Student: The target is a DUF397 domain-containing protein from an unclassified Arthrobacter: MIPKTVSELQYQIAQTRISPASYSIGEFGDDRSCIVQAPDGDWETFNGERGKKLDLRRWDDEGDACVFFVGTLWAQTMQLLHKDNL

The starting antibody Fv is: VH: EVQLVESGGALVQPGRSLRLSCAASGFTLSDYTNHWVRQAPGKGLEWVSGILADGSLKGYADSVKGRFTISRDNAKNSLYLQVNSLRAEDTALYYCVKELTYKTSTKNQVSEDEYWGQGTLVTVSS VL: DIVMTQFPLSLPVTPGEPASISCRSSQSLPKLLGLNLLDWYLQKPGQSPQLLIYLVSKRASGVPDRFSGSGSGTDFTLKISRVEAEDVGVYYCMQLVFPITFGQGTRLEIK

In silico complex, binder last:
């Protein structure tokens, strides 16, 4: 099931083979996909780069942020796995 | 060069304890999920324990729960298995394993190979 | 715990012929983030196990394309299109959701 909270997201993603160097949950991380909660309570998804948030999207619903975040990592992973098998 | 070197296996009596170690070089151990897998002489593979890359979850096979403890020292780039209350059925070659992973980003997407050590032998005999 | 059952347990094969190894789980394997975590390993005589197939069907680095994996739910298959002498060893399936469990192994031998 696609996680709807960052707690469940962390539980599931850590058991995949997606390296933790590829993502950051709950805090900013350079060179990776990030999902964090802003001070105003909204959720943010972005790619960290040199201290900046690239492709920033804001979400008022935690579940929607989680679904988008998972979709991003899934697409990147499938591109890699597809390329490795061609 | 990636290496995993297990140590700490010995011949011991039932009820005793050992600490198995796995020294990693050529990569940062905490970037990966790591496992202990054992193989009794002439038998198949049995997963013993695992620790997720961020250390948030540790898992154990039912046969070792309450007796074995996995841990990791990131400063020493090492994985450990404390094996207590050893039984004859714990006799096995114990492998340290670095799990295959996928690094993904908008600019770079690579897979990184899985590695196994050569194992350290634990023999539990009266 | 998820029990992984392999069959056959012993598989004598003539070189050049195909081989097929089945692995059945006691319950449908969970998908984490939509990923079905099922691997295949080969342990050649006197060696540590090596990963052959991950995510049901993806070949690990350096694995020849004569190896393929398939399956879903509870039934998974490893196929070798043309067995070579170097393929001798014991094959294991493994599911990766904690607690991780292996099949009991299939010994492939040249007859």
């Amino acid at each position: 099931m696609i996680p709807k909270t960052v707690s469940e997201l962390q539980y599931q993603i850590a058991q995949t083979r997606i390296s933790p160097a590829s993502y950051s949950i709950g805090e900013f991380g350079d060179d990776r996909s990030c999902i964090v909660q802003a001070p105003d309570g909204d959720w943010e998804t972005f790619n960290g780069e040199r201290g900046k948030k690239l492709d920033l999207r804001r979400w008022d619903d935690e579940g929607d942020a989680c679904v988008f975040f998972v979709g991003t990592l899934w697409a990147q992973t499938m591109q890699l796995l597809h390329k490795d098998n061609l | 060069e990636v290496q995993l070197v297990e140590s700490g296996g010995a011949l011991v009596q039932p009820g005793r304890s050992l600490r198995l170690s796995c020294a990693a070089s050529g990569f940062t151990l905490s970037d990966y999920t790591n496992h202990w897998v054992r193989q009794a002489p002439g038998k198949g593979l049995e997963w013993v324990s695992g620790i997720l890359a961020d250390g948030s979850l540790k898992g154990y096979a039912d046969s070792v729960k309450g007796r074995f403890t996995i841990s990791r020292d990131n400063a020493k780039n090492s994985l450990y298995l404390q094996v207590n209350s050893l039984r004859a059925e714990d006799t096995a070659l114990y492998y340290c394993v670095k799990e295959l992973t996928y690094k993904t980003s908008t600019k770079n997407q690579v897979s990184e190979d899985e590695y196994w050590g050569q194992g350290t032998l634990v023999t539990v005999s009266s | 715990d998820i029990v992984m059952t392999q069959f056959p347990l012993s598989l004598p094969v003539t070189p050049g012929e195909p081989a097929s190894i089945s692995c059945r789980s006691s319950q449908s394997l969970p998908k984490l983030l939509g990923l079905n975590l099922l691997d295949w390993y080969l342990q050649k005589p006197g060696q540590s196990p090596q990963l052959l197939i991950y995510l049901v069907s993806k070949r690990a680095s350096g694995v020849p394309d004569r190896f393929s994996g398939s399956g879903s739910g509870t039934d998974f298959t490893l196929k070798i299109s043309r067995v070579e002498a170097e393929d001798v060893g014991v094959y294991y399936c493994m599911q990766l959701v904690f607690p991780i469990t292996f099949g009991q192994g299939t010994r492939l031998e040249i007859k």

Tutor: All structures and outcomes here are computed predictions, so experiments might show otherwise.

Student: With sequential numbering along each chain, H: for heavy, L: for light and target residues unprefixed, can H:serine 111 to tryptophan plus L:arginine 59 to phenylalanine out-bind the start?

Tutor: No, it is predicted to fall short. The original residues only graze the target around Leu80, Asp84 and Asn85. The variant has no reliable pose, so neither change can be singled out. The start remains our template, the best design so far.

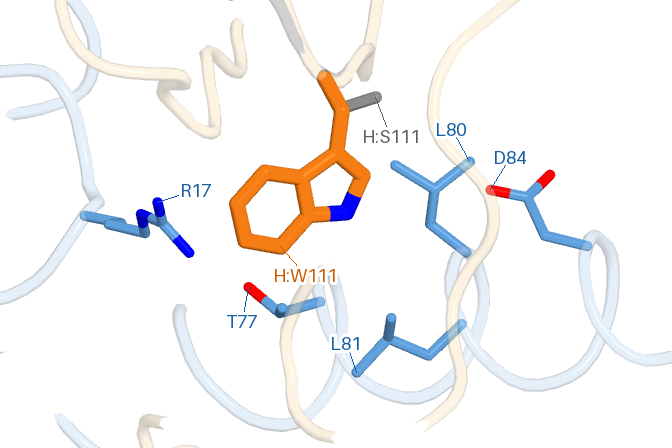
H:serine 111 to tryptophan near Leu80, Leu81 and Asp84, with the old side chain gray, the new orange and target residues blue. Dashes in these pictures mark polar contacts in a single prediction; the discussion ignores those that don't recur across predictions.

Student: Are H:leucine 52 to asparagine and L:leucine 55 to isoleucine tolerated without loss of affinity?

Tutor: Yes, predicted affinity is about unchanged, and the template stays. H:Asn52 keeps leucine's contact with Ala14 but loses Gln15, while L:Ile55 rests against Leu81 as its predecessor does.

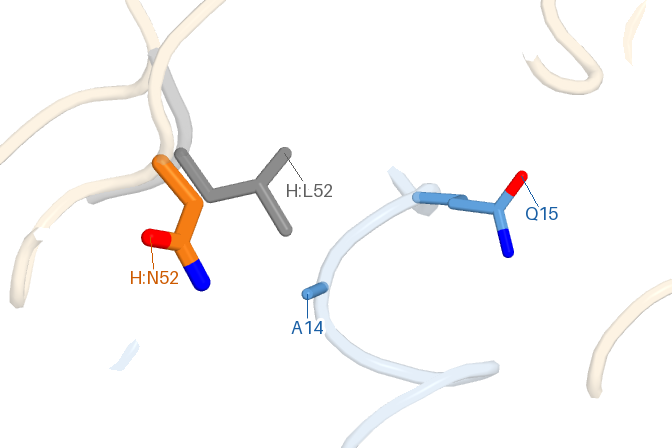
H:leucine 52 to asparagine, beside Ala14 and Gln15.

Student: Is H:leucine 100 to threonine bad news for binding?

Tutor: Yes, the prediction is worse. In CDR-H3, H:Leu100 lies against Arg17 and hydrogen-bonds to it through the backbone. Threonine may cover that arginine less well, but there is no dependable pose to check.

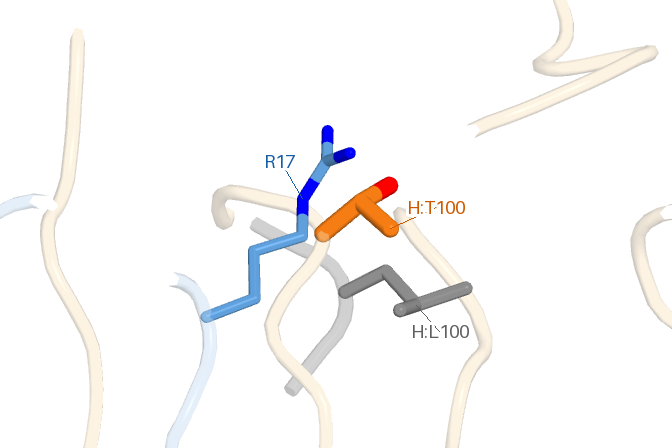
H:leucine 100 to threonine by Arg17, overlaid on the earlier pose.

Student: Is L:tyrosine 54 to isoleucine worth synthesizing for tighter binding?

Tutor: Likely so: predicted binding improves greatly, making this the template. The framework tyrosine only brushes Arg17 and Asp84, whereas isoleucine settles against Leu81, probably a better hydrophobic fit. Nearby, L:Leu55 gains Trp74, while CDR-H3 gains some contacts and loses others.

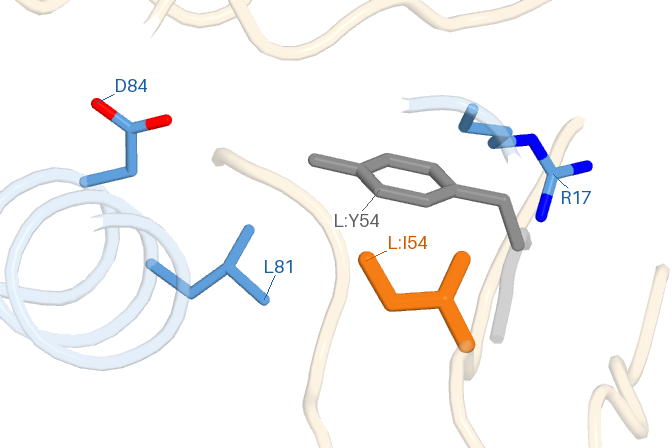
L:tyrosine 54 to isoleucine, with Arg17, Leu81 and Asp84.

Student: Does the H:tyrosine 102 to glutamine variant bind more tightly than the template?

Tutor: No, modelled binding is far weaker, with no trustworthy pose. H:Tyr102 pairs its backbone with those of Arg17 and Ser19 and touches Ile18, Thr77 and Leu81. Glutamine is probably too polar for that patch.

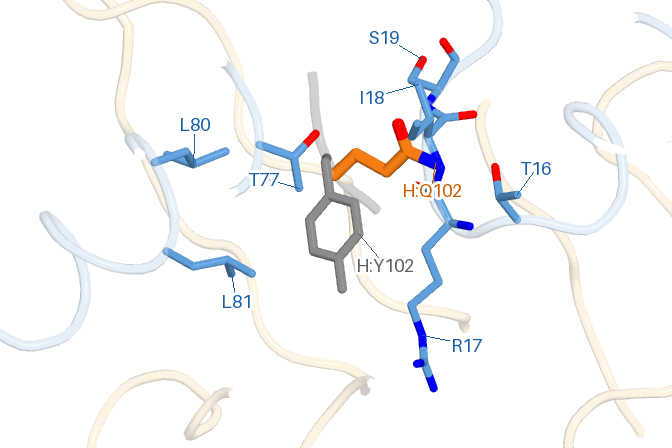
H:tyrosine 102 to glutamine near Ile18, Thr77 and Leu81, overlaid on the earlier pose.

Student: Can H:serine 111 to isoleucine out-bind the template?

Tutor: Yes, in the prediction it can, and it carries forward. Serine's hydrogen bond to Asp84 gives way to packing against Leu80, Leu81 and Asp84. Covering those helical leucines seems worth more than the polar bond.

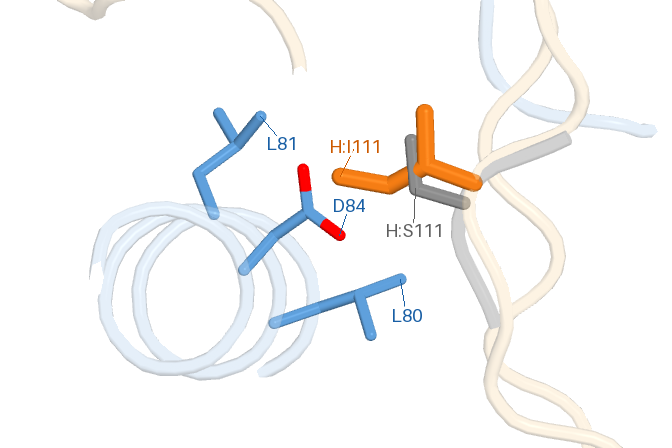
H:serine 111 to isoleucine, with Leu80, Leu81 and Asp84.

Student: Is affinity preserved with L:isoleucine 54 to arginine plus L:leucine 96 to tyrosine?

Tutor: No, predicted affinity drops sharply. L:Arg54 trades Leu81 packing for a salt bridge to Asp84, and L:Tyr96 leans on Arg17, which leucine hardly reaches. Lost hydrophobic contact may be responsible, but this step cannot separate the changes.

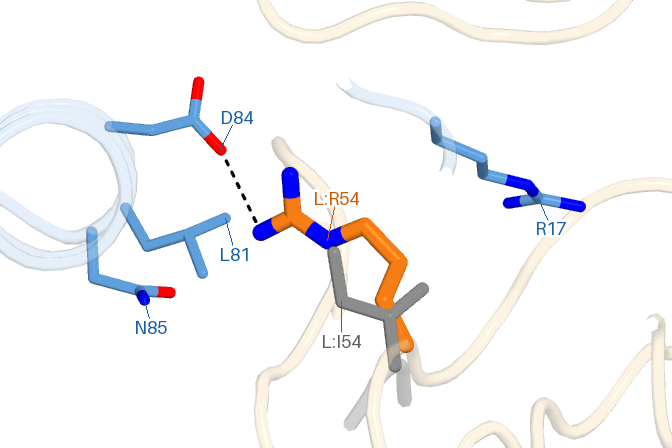
L:isoleucine 54 to arginine, near Arg17, Leu81 and Asp84.

Student: Would H:leucine 100 to proline be bad news?

Tutor: Yes, very bad news for predicted binding. Proline still touches Arg17, but H:Thr106 loses its backbone pairing with Asp31, and H:Ile111 loses Asp84. Proline's constrained backbone may distort the loop.

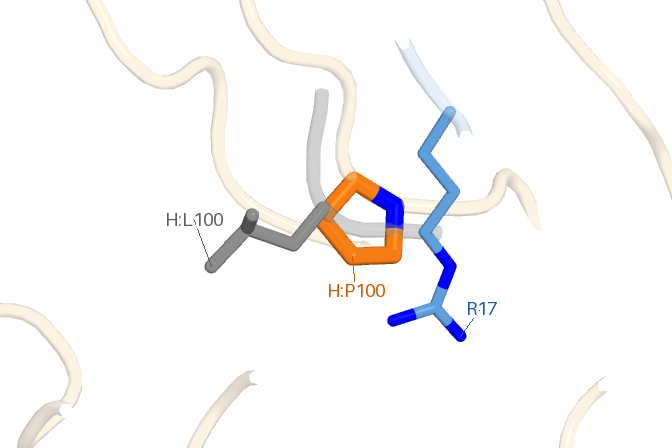
H:leucine 100 to proline, beside Arg17.

Student: Is H:threonine 106 to arginine worth making?

Tutor: No, it is expected to bind worse. Arginine reaches Asn47 and forms a salt bridge with Asp55, but abandons threonine's packing and backbone pairing with Asp31, which apparently matter more.

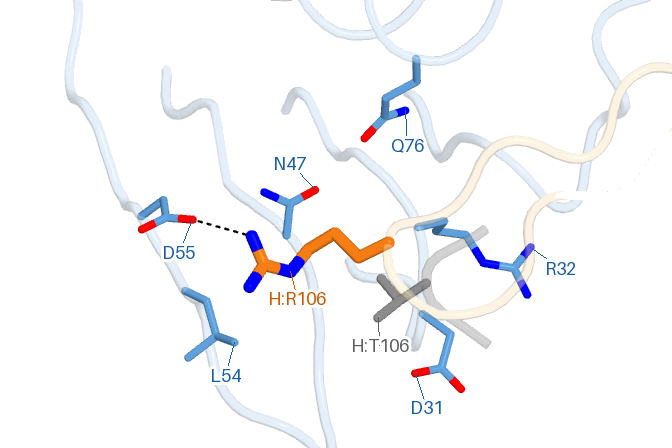
H:threonine 106 to arginine, with Asp31, Asn47 and Asp55.

Student: Do H:leucine 57 to serine and L:aspartate 39 to tyrosine tighten binding?

Tutor: No, computed binding is far weaker. H:Leu57's contact with Gln15 and L:Asp39's salt bridge to Arg17 vanish, neither replacement holds a stable contact, and the pose moves. Losing the charge partner is a plausible cause, though either change could contribute.

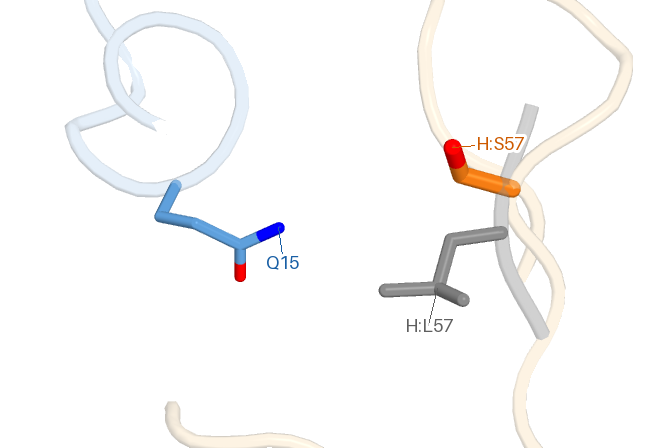
H:leucine 57 to serine, beside Gln15.

Student: Can H:tyrosine 102 to aspartate beat the template?

Tutor: No, it is predicted to fall far short. As with glutamine, no convincing pose emerges. A charge probably sits poorly where tyrosine meets Ile18, Thr77 and Leu81, even with Arg17 nearby.

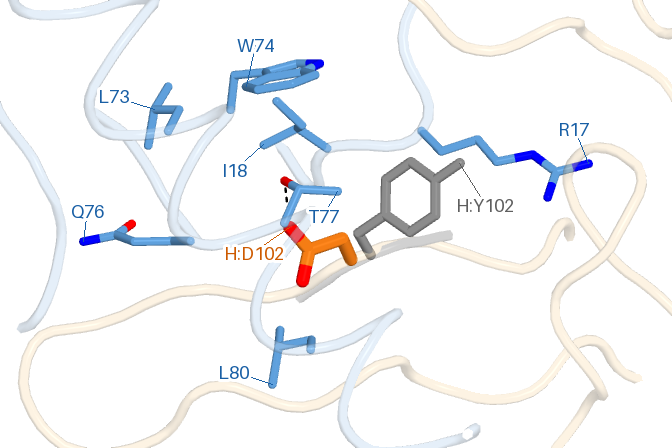
H:tyrosine 102 to aspartate, near Arg17, Ile18 and Thr77.

Student: Is L:leucine 33 to tyrosine tolerated without losing affinity?

Tutor: No, modelled affinity falls. Leucine nestles among Pro3, Gln12, Ile13, Thr16, Val70 and Trp74. Tyrosine retains only Val70 and Trp74, and neighbouring L:Leu32 loses Gln12 and Gln15, suggesting the ring is too bulky for this pocket.

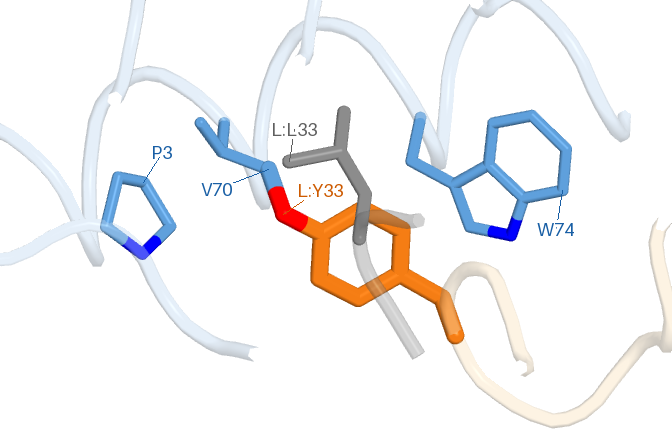
L:leucine 33 to tyrosine near Pro3, Val70 and Trp74, with the old binder overlaid on the new pose.

Student: Is H:tyrosine 102 to valine with L:leucine 55 to tyrosine bad news?

Tutor: No, it is good news for predicted binding, and both enter the template. H:Val102 keeps the backbone bonds and the Thr77 and Leu81 contacts, giving up packing against Arg17 and Ile18. Where L:Leu55 only skims the target, L:Tyr55 hydrogen-bonds to Thr16's backbone and presses against Thr16, Arg17, Trp74, Thr77, Met78 and Leu81. This step alone cannot divide the credit.

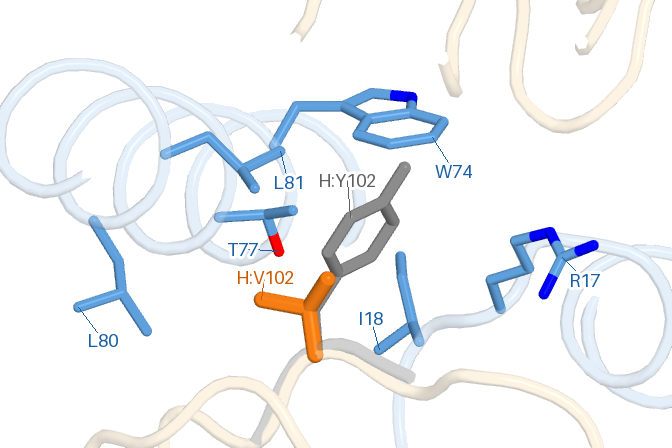
H:tyrosine 102 to valine, near Arg17, Ile18, Thr77 and Leu81.

Student: Is reverting L:tyrosine 55 to leucine worthwhile for tighter binding?

Tutor: No, it is expected to bind worse. Leucine keeps just Trp74 and Met78 and cannot make the hydroxyl's bond to Thr16. This isolates a benefit from L:Tyr55, at least alongside H:Val102, so tyrosine stays.

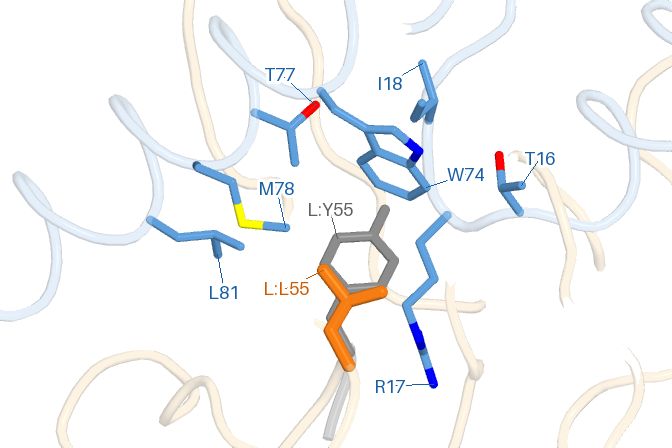
L:tyrosine 55 to leucine, with Thr16, Trp74 and Met78.

Student: Does H:leucine 100 to phenylalanine plus L:leucine 96 to serine bind more tightly?

Tutor: No, predicted binding is weaker. H:Phe100 keeps the backbone bond to Arg17 but shifts its packing from that arginine to Leu81. L:Ser96, like the leucine, makes little contact. That points toward the phenylalanine without isolating it.

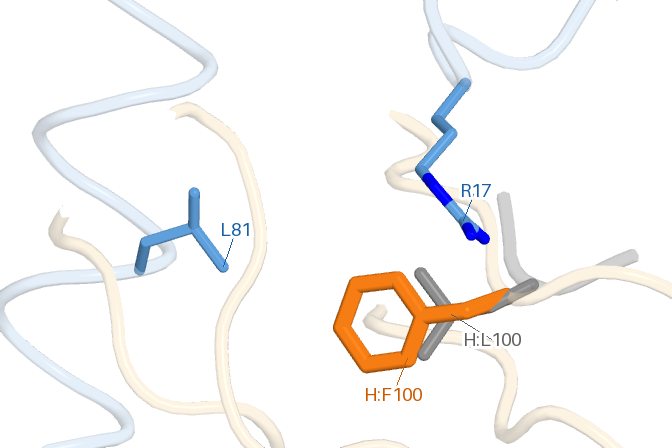
H:leucine 100 to phenylalanine, with Arg17 and Leu81.

Student: Can L:isoleucine 54 to aspartate out-bind the template?

Tutor: No, it falls far short in the prediction. Aspartate adds a salt bridge to Arg17 but loses Leu81, and the hydrogen bonds from H:Leu100 to Arg17 and L:Tyr55 to Thr16 disappear. Together with the arginine variant, this suggests either charge is a poor substitute for nonpolar packing here.

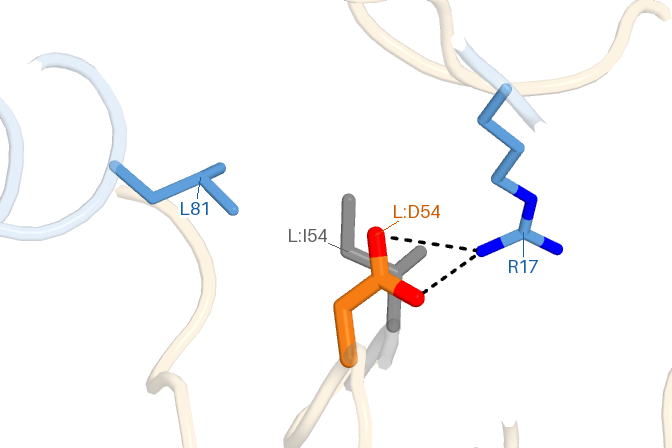
L:isoleucine 54 to aspartate, with Arg17 and Leu81.

Student: Is H:valine 102 to leucine tolerated without loss of affinity?

Tutor: No, computed affinity declines. Leucine keeps the backbone pairing with Arg17 and Ser19 but trades Thr77 for Leu80, and both it and H:Thr104 lose a hydrogen bond to Ser22. Shape seems to matter here as well as hydrophobicity.

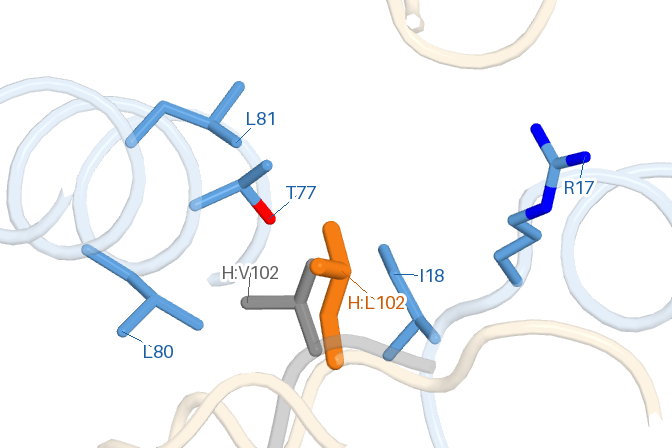
H:valine 102 to leucine, near Thr77, Leu80 and Leu81.

Student: Which design is best overall?

Tutor: The template carrying L:tyrosine 54 to isoleucine, H:serine 111 to isoleucine, H:tyrosine 102 to valine and L:leucine 55 to tyrosine. It has a confidently modelled interface and is predicted to bind far better than the start: VH: EVQLVESGGALVQPGRSLRLSCAASGFTLSDYTNHWVRQAPGKGLEWVSGILADGSLKGYADSVKGRFTISRDNAKNSLYLQVNSLRAEDTALYYCVKELTVKTSTKNQVIEDEYWGQGTLVTVSS VL: DIVMTQFPLSLPVTPGEPASISCRSSQSLPKLLGLNLLDWYLQKPGQSPQLLIIYVSKRASGVPDRFSGSGSGTDFTLKISRVEAEDVGVYYCMQLVFPITFGQGTRLEIK

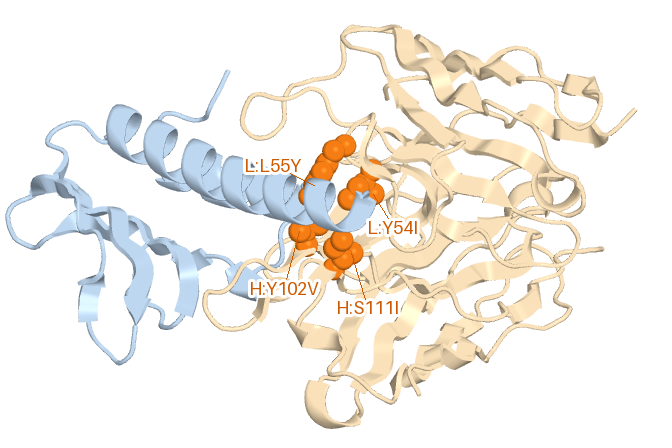
The whole final complex, with the target pale blue, the binder pale orange and side chains that differ from the start as orange spheres.

Student: What does this target want from a binder?

Tutor: The predictions favor hydrophobic cover around Leu81: branched side chains at L:Ile54 and H:Ile111, plus L:Tyr55, whose ring reaches Trp74 and whose hydroxyl meets Thr16. They favor keeping Arg17 surrounded, with salt bridges from L:Asp39 and H:Glu114 and packing from H:Leu100. In CDR-H3, they favor backbone pairing from compact H:Val102, accompanied by L:Tyr55, to Arg17 and Ser19, and from H:Thr106 to Asp31. The pocket by Ile13 and Val70 suits aliphatic L:Leu33.

They disfavor glutamine, aspartate or leucine in place of H:Val102, threonine or proline in place of H:Leu100, tyrosine in place of L:Leu33, and new salt bridges that cost existing packing or backbone bonds.